Scientist: How does a small protein grip a surface where oily side chains sit among lysines, arginines and glutamates? It has to cover the greasy parts without stranding charges away from water. Our target is a thioredoxin domain-containing protein from Hippea, possibly just one domain of it, and the binder is an 80-residue minibinder.

The target sequence is MKELDSKEEFESFIQNKKPSIVVFSTHDCATCKPVKDKIASRFKDIDAANIYLDDVRELAGELSIFNVPVVCIYLEGKELYRFIRVFSLDKIEEKINRIMEFI

The starting binder is MKKTYEEAKKEIEEKLKNFSEEDKEFIKEFYEFALETLKDEKKALILALDLARDGPDYLEKVPGNNPMVKEFIEYKKAQQ

Here is the predicted structure of the unmutated complex.
Amino acid sequence: MKELDSKEEFESFIQNKKPSIVVFSTHDCATCKPVKDKIASRFKDIDAANIYLDDVRELAGELSIFNVPVVCIYLEGKELYRFIRVFSLDKIEEKINRIMEFI
Amino acid sequence: MKKTYEEAKKEIEEKLKNFSEEDKEFIKEFYEFALETLKDEKKALILALDLARDGPDYLEKVPGNNPMVKEFIEYKKAQQ
């Protein structure tokens, strides 16, 4: 899974004309690694990346992300879906498929 | 199998037939809010179609995955 090291890399990554997935994590988040691994395994044909918000604290505030993991789906620079707390890979796939109906 | 904007709008209208007039108005207002906020008809239709497909009790079934819906609800509260 791609690692985004700055706010600028994040902003560039989400501009794709196809849906993309961003996992928001921190370095001390024990539950974040299984989420990253599951996303990478399920969505091999979708651009997916991780960003450590403890390395980019300005971004955490801008996105109002106070607890991790969070998984977001972006299209052309815009956050369309956000999954926090308990979530399902099937639900994430459903939302990706809904976006794919239009592209 | 790309869905056209007209096909999406037609499906939304068909789904809304099962909604109360209040809920129809909510989804129509949400679409306009999303269109203005995103400046992108494709994205606004994606989100509005989601709500229409969830059915008349959409706020009870899927409260947390659509941040634009949350923003819209807060926007409407601020106008009271």

Colleague: Every structure and outcome here is computed, and none has experimental support. Binder helix 3 lies across the target's strand residues L80 and Y81 and its helix residues R98, I99 and F102. Residues numbered 75 or above are the target's, and lower ones are the binder's unless marked otherwise. Each candidate is compared with the baseline, the best design so far.

Scientist: Is complex formation favoured or disfavoured by K43R with D54Y?

Colleague: Disfavoured, in the prediction. On helix 3, K43 forms a salt bridge with E76, whereas arginine hydrogen-bonds to the backbone of L75 and E76. Y54 reaches K95, but D50 stops packing against Y81 and R98. The new hydrogen bonds apparently don't cover those losses.

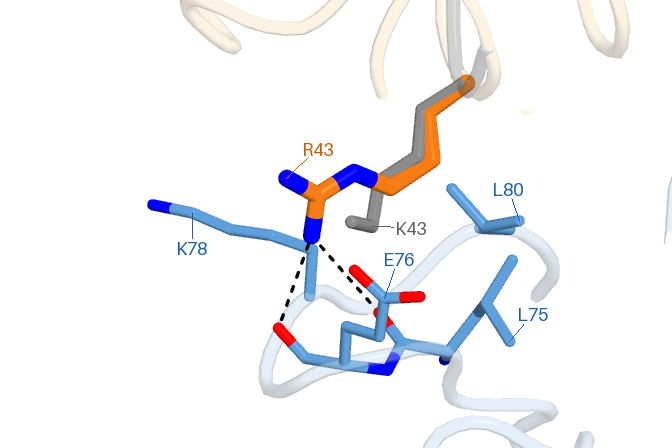
K43R near target L75, E76, K78 and L80, with the old side chain gray, the new one orange and target residues blue. Only one of the repeated predictions is pictured each time, with dashes for its possible hydrogen bonds; only those that persist from model to model count as bonds in the text.

Scientist: How would you classify D40S with I46E: affinity-enhancing, affinity-reducing or neutral?

Colleague: Strongly affinity-reducing by prediction, with no reliable docking at all. Loop residue D40 sits near the similarly charged E76, while I46 on helix 3 rests against I99 and F102. Putting a carboxylate on that oily patch is the likelier problem.

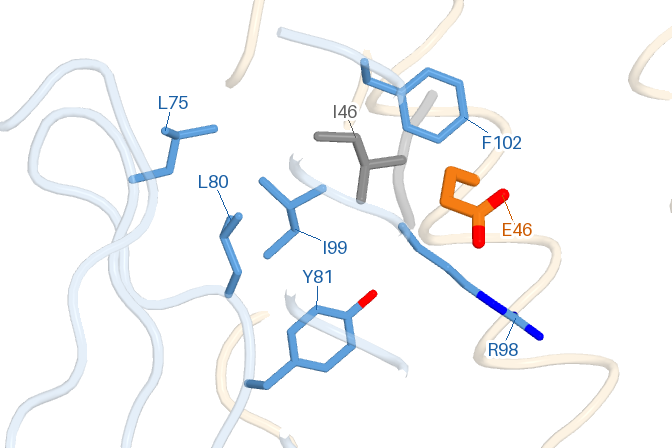
I46E with target L80, Y81, I99 and F102.

Scientist: Would L47S with P67Y make the binder better?

Colleague: Probably not; the model looks worse. Helix 3's L47 covers L80 and Y81, and serine loses both. On helix 5, tyrosine keeps proline's contact with E79 and adds a backbone hydrogen bond to L80, but N65 loses one to R82. I suspect the missing leucine matters.

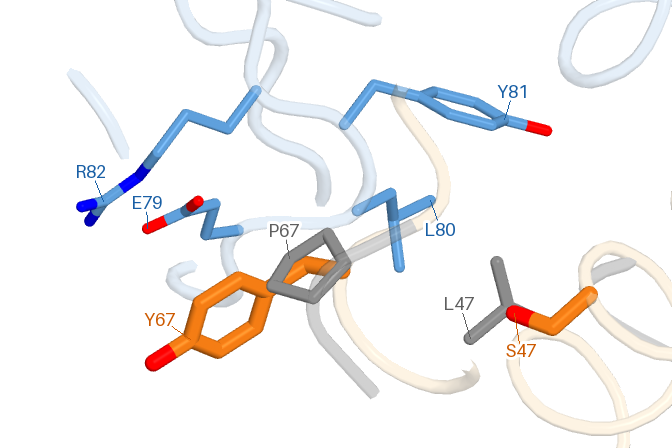
P67Y and L47S beside target E79, L80, Y81 and R82.

Scientist: Does I46W with N66V weaken the interaction?

Colleague: Yes, the predicted interaction weakens sharply. Tryptophan keeps I99 and F102, adds L80 and Y81, and hydrogen-bonds to the R98 backbone. In a loop, N66 only grazes L80, whereas valine meets Y81. Yet K42 loses both E76 and F102, so the large ring may be displacing its neighbours.

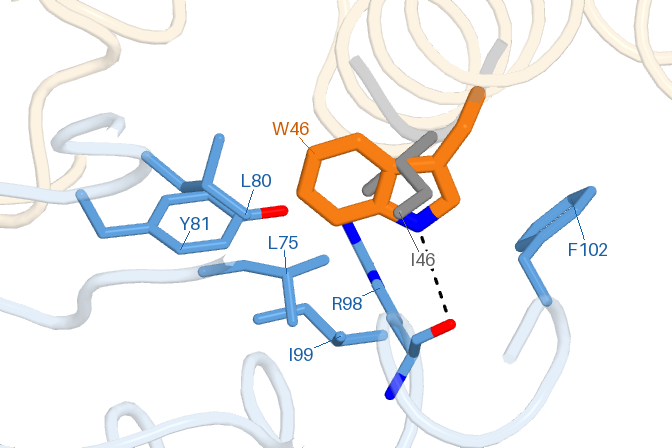
I46W among target L80, Y81, R98, I99 and F102.

Scientist: Do D40E and L45A favour complex formation?

Colleague: They are predicted to disfavour it heavily. Glutamate leaves the negative charge near E76, and alanine hardly reaches F102, which L45 on helix 3 packs against. Lost packing, in the interface or within the binder, could explain it.

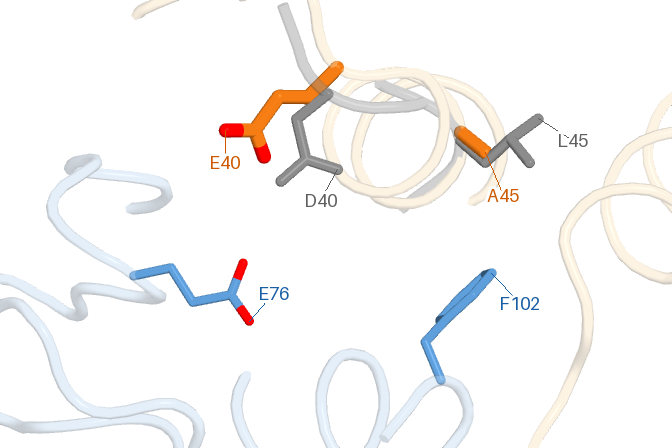
D40E and L45A with target E76 and F102.

Scientist: Which affinity class fits L45Y with L47S?

Colleague: Affinity-reducing, by a wide computed margin, and no dependable pose emerges. Leucines that touch F102, L80 and Y81 give way to a bulky ring and a small polar group. Both candidates containing L47S fall behind, though neither isolates it.

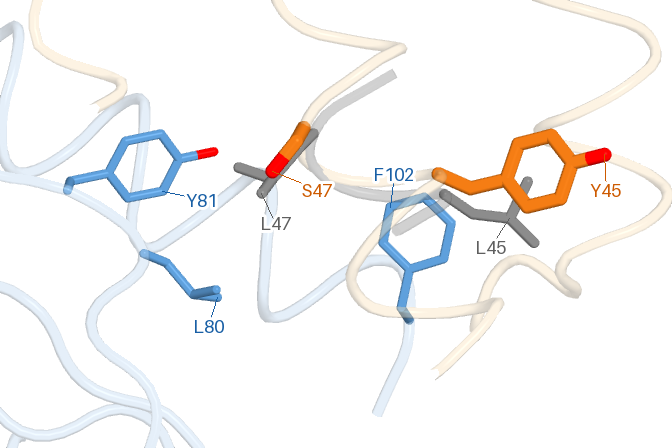
L47S and L45Y with target L80, Y81 and F102.

Scientist: Is the binder any better with D40S and K43R?

Colleague: Probably not; it is predicted to be worse. Serine removes the like charge near E76 but makes no lasting contact. Arginine keeps the E76 salt bridge and loses the packing on L75. Relieving an apparent repulsion isn't enough here.

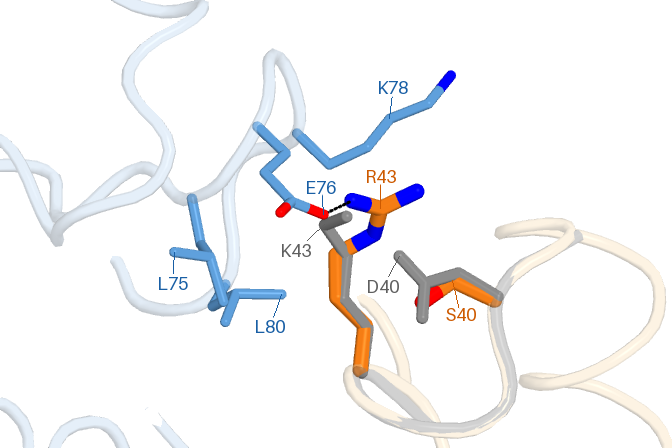
K43R and D40S near target L75, E76, K78 and L80.

Scientist: Do K2V and L45W weaken the interaction?

Colleague: Yes, severely, in the model. In the N-terminal loop, valine keeps lysine's contact with F102 and adds I103. Tryptophan, despite its size, only brushes F102. With smaller and larger replacements both appearing in poor candidates, position 45 may need leucine's particular shape.

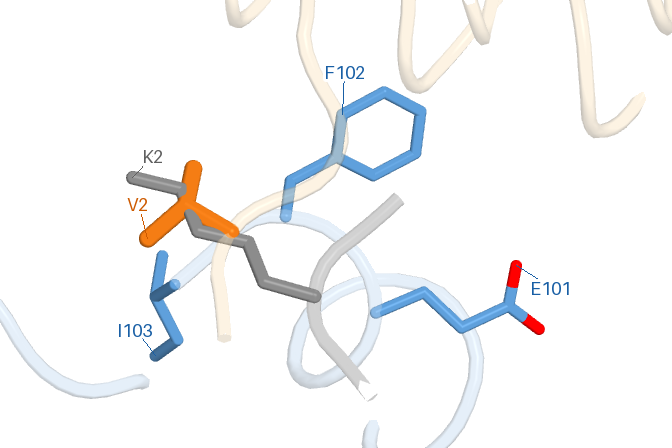
K2V beside target E101, F102 and I103.

Scientist: Is the complex favoured or disfavoured by I46V with D50E?

Colleague: Strongly disfavoured; the prediction finds no convincing arrangement. I46 covers I99 and F102, and D50, a helical turn away, forms salt bridges with K95 and R98. Each substitution changes the side chain by just one carbon, which suggests that at least one position needs an exact fit.

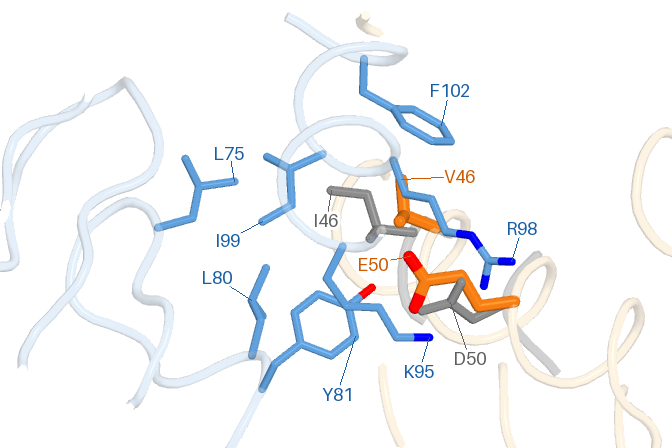
D50E and I46V laid onto the earlier design's pose, near target Y81, K95, R98, I99 and F102.

Scientist: How would you classify K43L with N66Q?

Colleague: Affinity-enhancing in the prediction, so this becomes the baseline. Leucine gives up the E76 salt bridge but keeps the packing on L75, K78 and L80. Glutamine settles against Y81, and P67 gains R82. A branched hydrocarbon plausibly suits that leucine-lined spot, though either substitution could supply the gain.

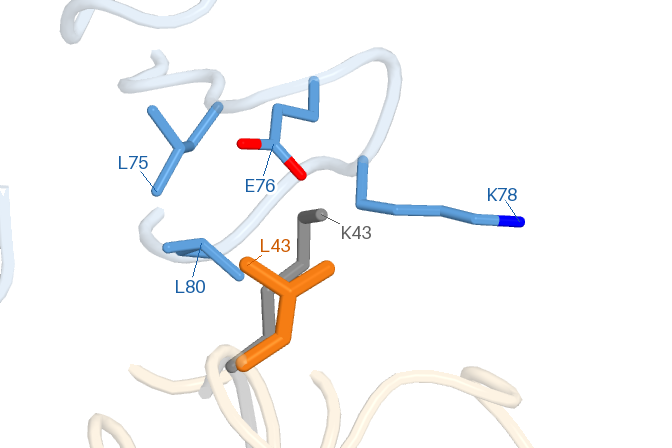
K43L with target L75, E76, K78 and L80.

Scientist: Would V62A with P67H improve on that?

Colleague: Probably not; the modelled complex looks worse. Position 62 on helix 4 has no consistent target contact either way. Histidine keeps R82 but drops proline's contacts with E79 and Y81, while L38 gains a backbone hydrogen bond to K78. These mixed changes don't settle the cause.

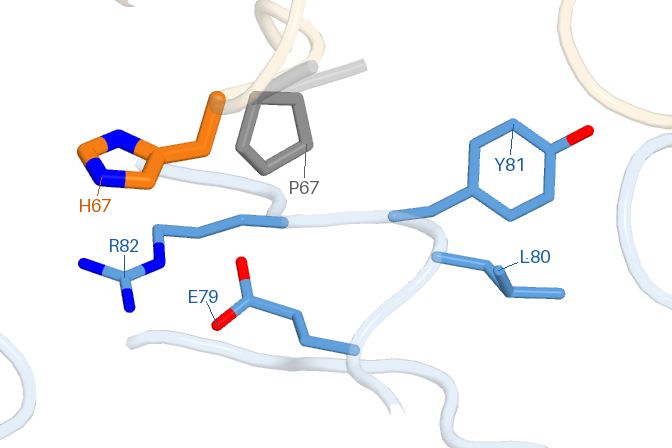
P67H beside target E79, L80, Y81 and R82.

Scientist: Does K15Y with V62A weaken the interaction?

Colleague: No, the predicted interaction tightens, and both substitutions join the baseline. Neither position 15 on helix 1 nor position 62 holds onto the target, before or after, so the contacts don't explain it. An effect on the binder's own fold is possible.

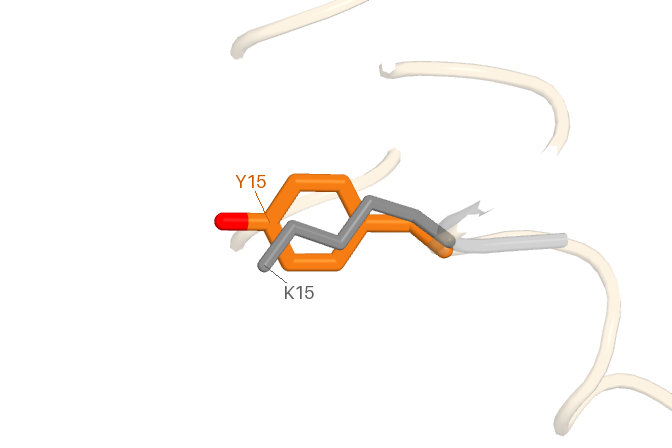
K15Y, with no target residue close enough to be drawn.

Scientist: Is complex formation favoured by K3H with D40S?

Colleague: It is predicted to be disfavoured. Histidine keeps K3's backbone hydrogen bond to E101 and its packing on E101 and F102, but loses the salt bridge. K2 leaves F102, and S40 again makes no lasting contact. The lysine's charge may help anchor the N-terminal loop.

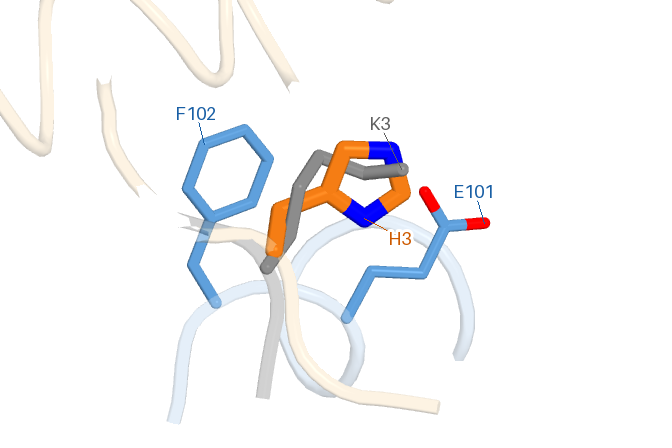
K3H next to target E101 and F102.

Scientist: Is L49V with Q66W affinity-enhancing, affinity-reducing or neutral?

Colleague: Markedly affinity-reducing, as computed. Valine on helix 3 still touches F102, and tryptophan still touches Y81. D54 gains a salt bridge with K91, but L45 loses F102. The helix may sit differently, since valine is shorter and less suited to helices than leucine.

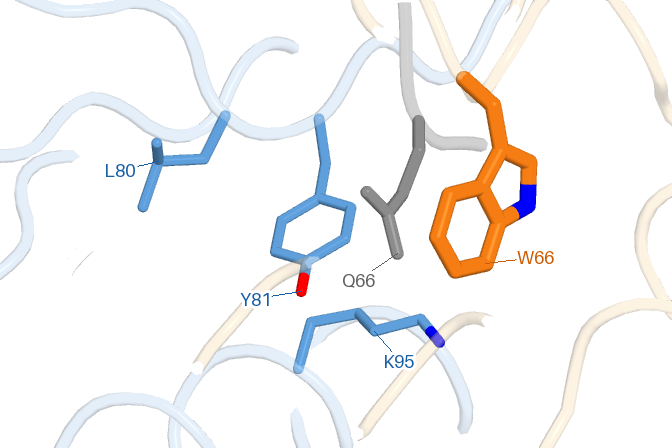
Q66W near target L80, Y81 and K95.

Scientist: Would K3F with L38G make a better binder?

Colleague: Probably not; the prediction is far worse. Phenylalanine retains F102 but loses every link to E101. On helix 2, glycine swaps L38's packing on K78 for a backbone hydrogen bond. K2 also loses F102, I46 loses I99 and L47 loses Y81, suggesting that disturbances at the edges reach the centre.

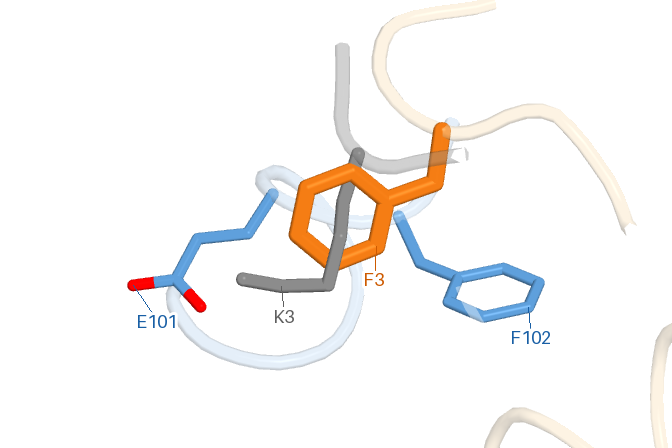
K3F beside target E101 and F102.

Scientist: Do N65R and P67Q weaken the interaction?

Colleague: No, the modelled interaction is essentially unaffected, and the baseline stays. Arginine keeps helix 4's backbone-to-backbone hydrogen bond with R82 but brings a like charge near it. Glutamine only skims E79 and R82, and L47 loses Y81. This edge seems to tolerate some change.

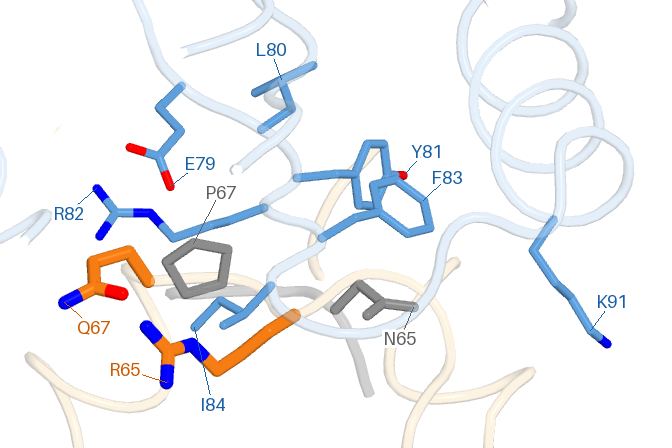
N65R and P67Q near target E79, Y81, R82 and F83.

Scientist: Is the complex favoured or disfavoured by K42F with L43M?

Colleague: Heavily disfavoured, in the model. On helix 3, phenylalanine keeps K42's contact with F102 but cannot pair with E76. Methionine trades L80 for E76, and L45 loses F102. Leaving E76 without a positive partner, still near D40, may be costly.

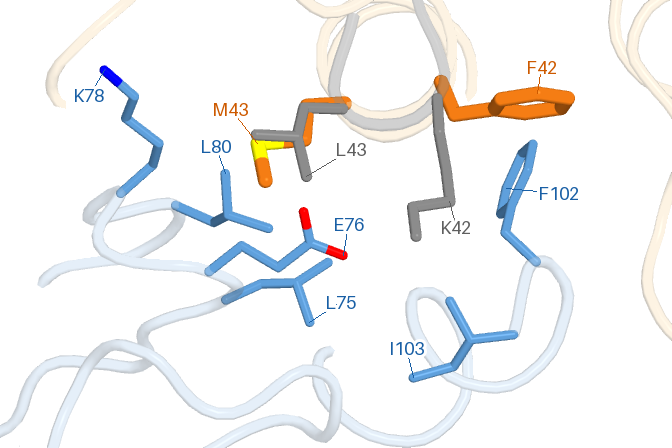
L43M and K42F with target L75, E76, K78, L80 and F102.

Scientist: How would you classify L59K with P67H?

Colleague: Affinity-enhancing by prediction, and this becomes the baseline. Position 59 on helix 4 makes no stable target contact with either side chain. Histidine again keeps only R82, and L38 again gains its hydrogen bond to K78. D54 loses a salt bridge with R98, and N65 loses F83 and its backbone pairing with R82. The contacts don't account for the gain, and P67H's earlier showing suggests that context matters.

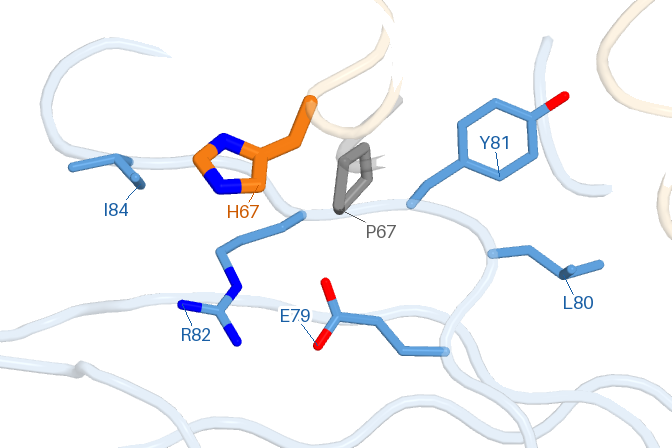
P67H with target E79, Y81, R82 and I84.

Scientist: Would A34G with H67F make the binder better?

Colleague: Probably not; it is predicted to be much worse. Phenylalanine packs on R82 as histidine does, but L38's hydrogen bond to K78 disappears. Position 34 stays off the target, though glycine there could loosen helix 2, which carries L38.

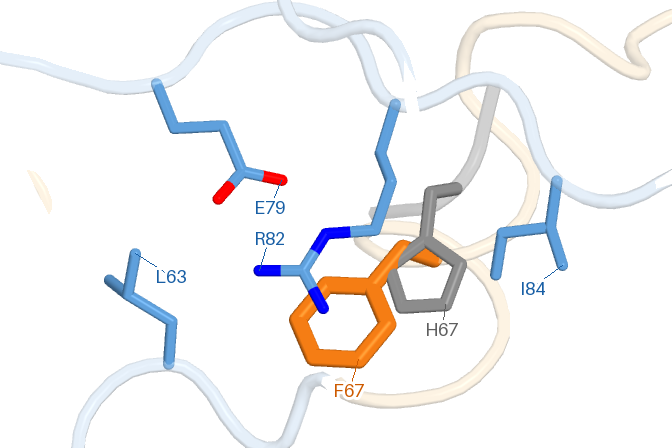
H67F near target L63, E79, R82 and I84.

Scientist: Which design comes out best overall?

Colleague: The one carrying K15Y, K43L, L59K, V62A, N66Q and P67H. Its interface is confidently modelled and predicted to be far better than the starting one.

Its sequence is MKKTYEEAKKEIEEYLKNFSEEDKEFIKEFYEFALETLKDEKLALILALDLARDGPDYKEKAPGNQHMVKEFIEYKKAQQ

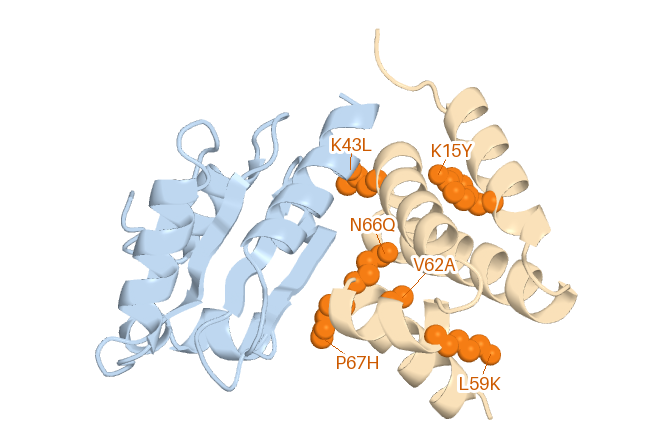
The final complex, with the target pale blue, the binder pale orange and side chains that differ from the start as orange spheres.

Scientist: So what does this target want from a binder?

Colleague: The predictions favour a helix with closely fitted aliphatic side chains: I46 against I99 and F102, L49 against F102, L47 against L80 and Y81, and L43 against L75, K78 and L80. They also favour keeping L45, although its own contact fades in the final model.

Around that patch, they favour complementary charges: D50 for K95 and R98, K42 for E76, and K3 and R53 for E101. At the edges, L38 meets K78, Q66 meets Y81 and H67 meets R82, with positions 65 and 67 looking more negotiable.

Because the substitutions come in pairs, individual blame remains an inference. Still, the predictions argue against charging or resizing the hydrophobic centre, replacing the salt-bridging lysines at 3 and 42 with rings, or putting glycine into helix 2. Extra contacts from a bulky aromatic are no guarantee of a better fit.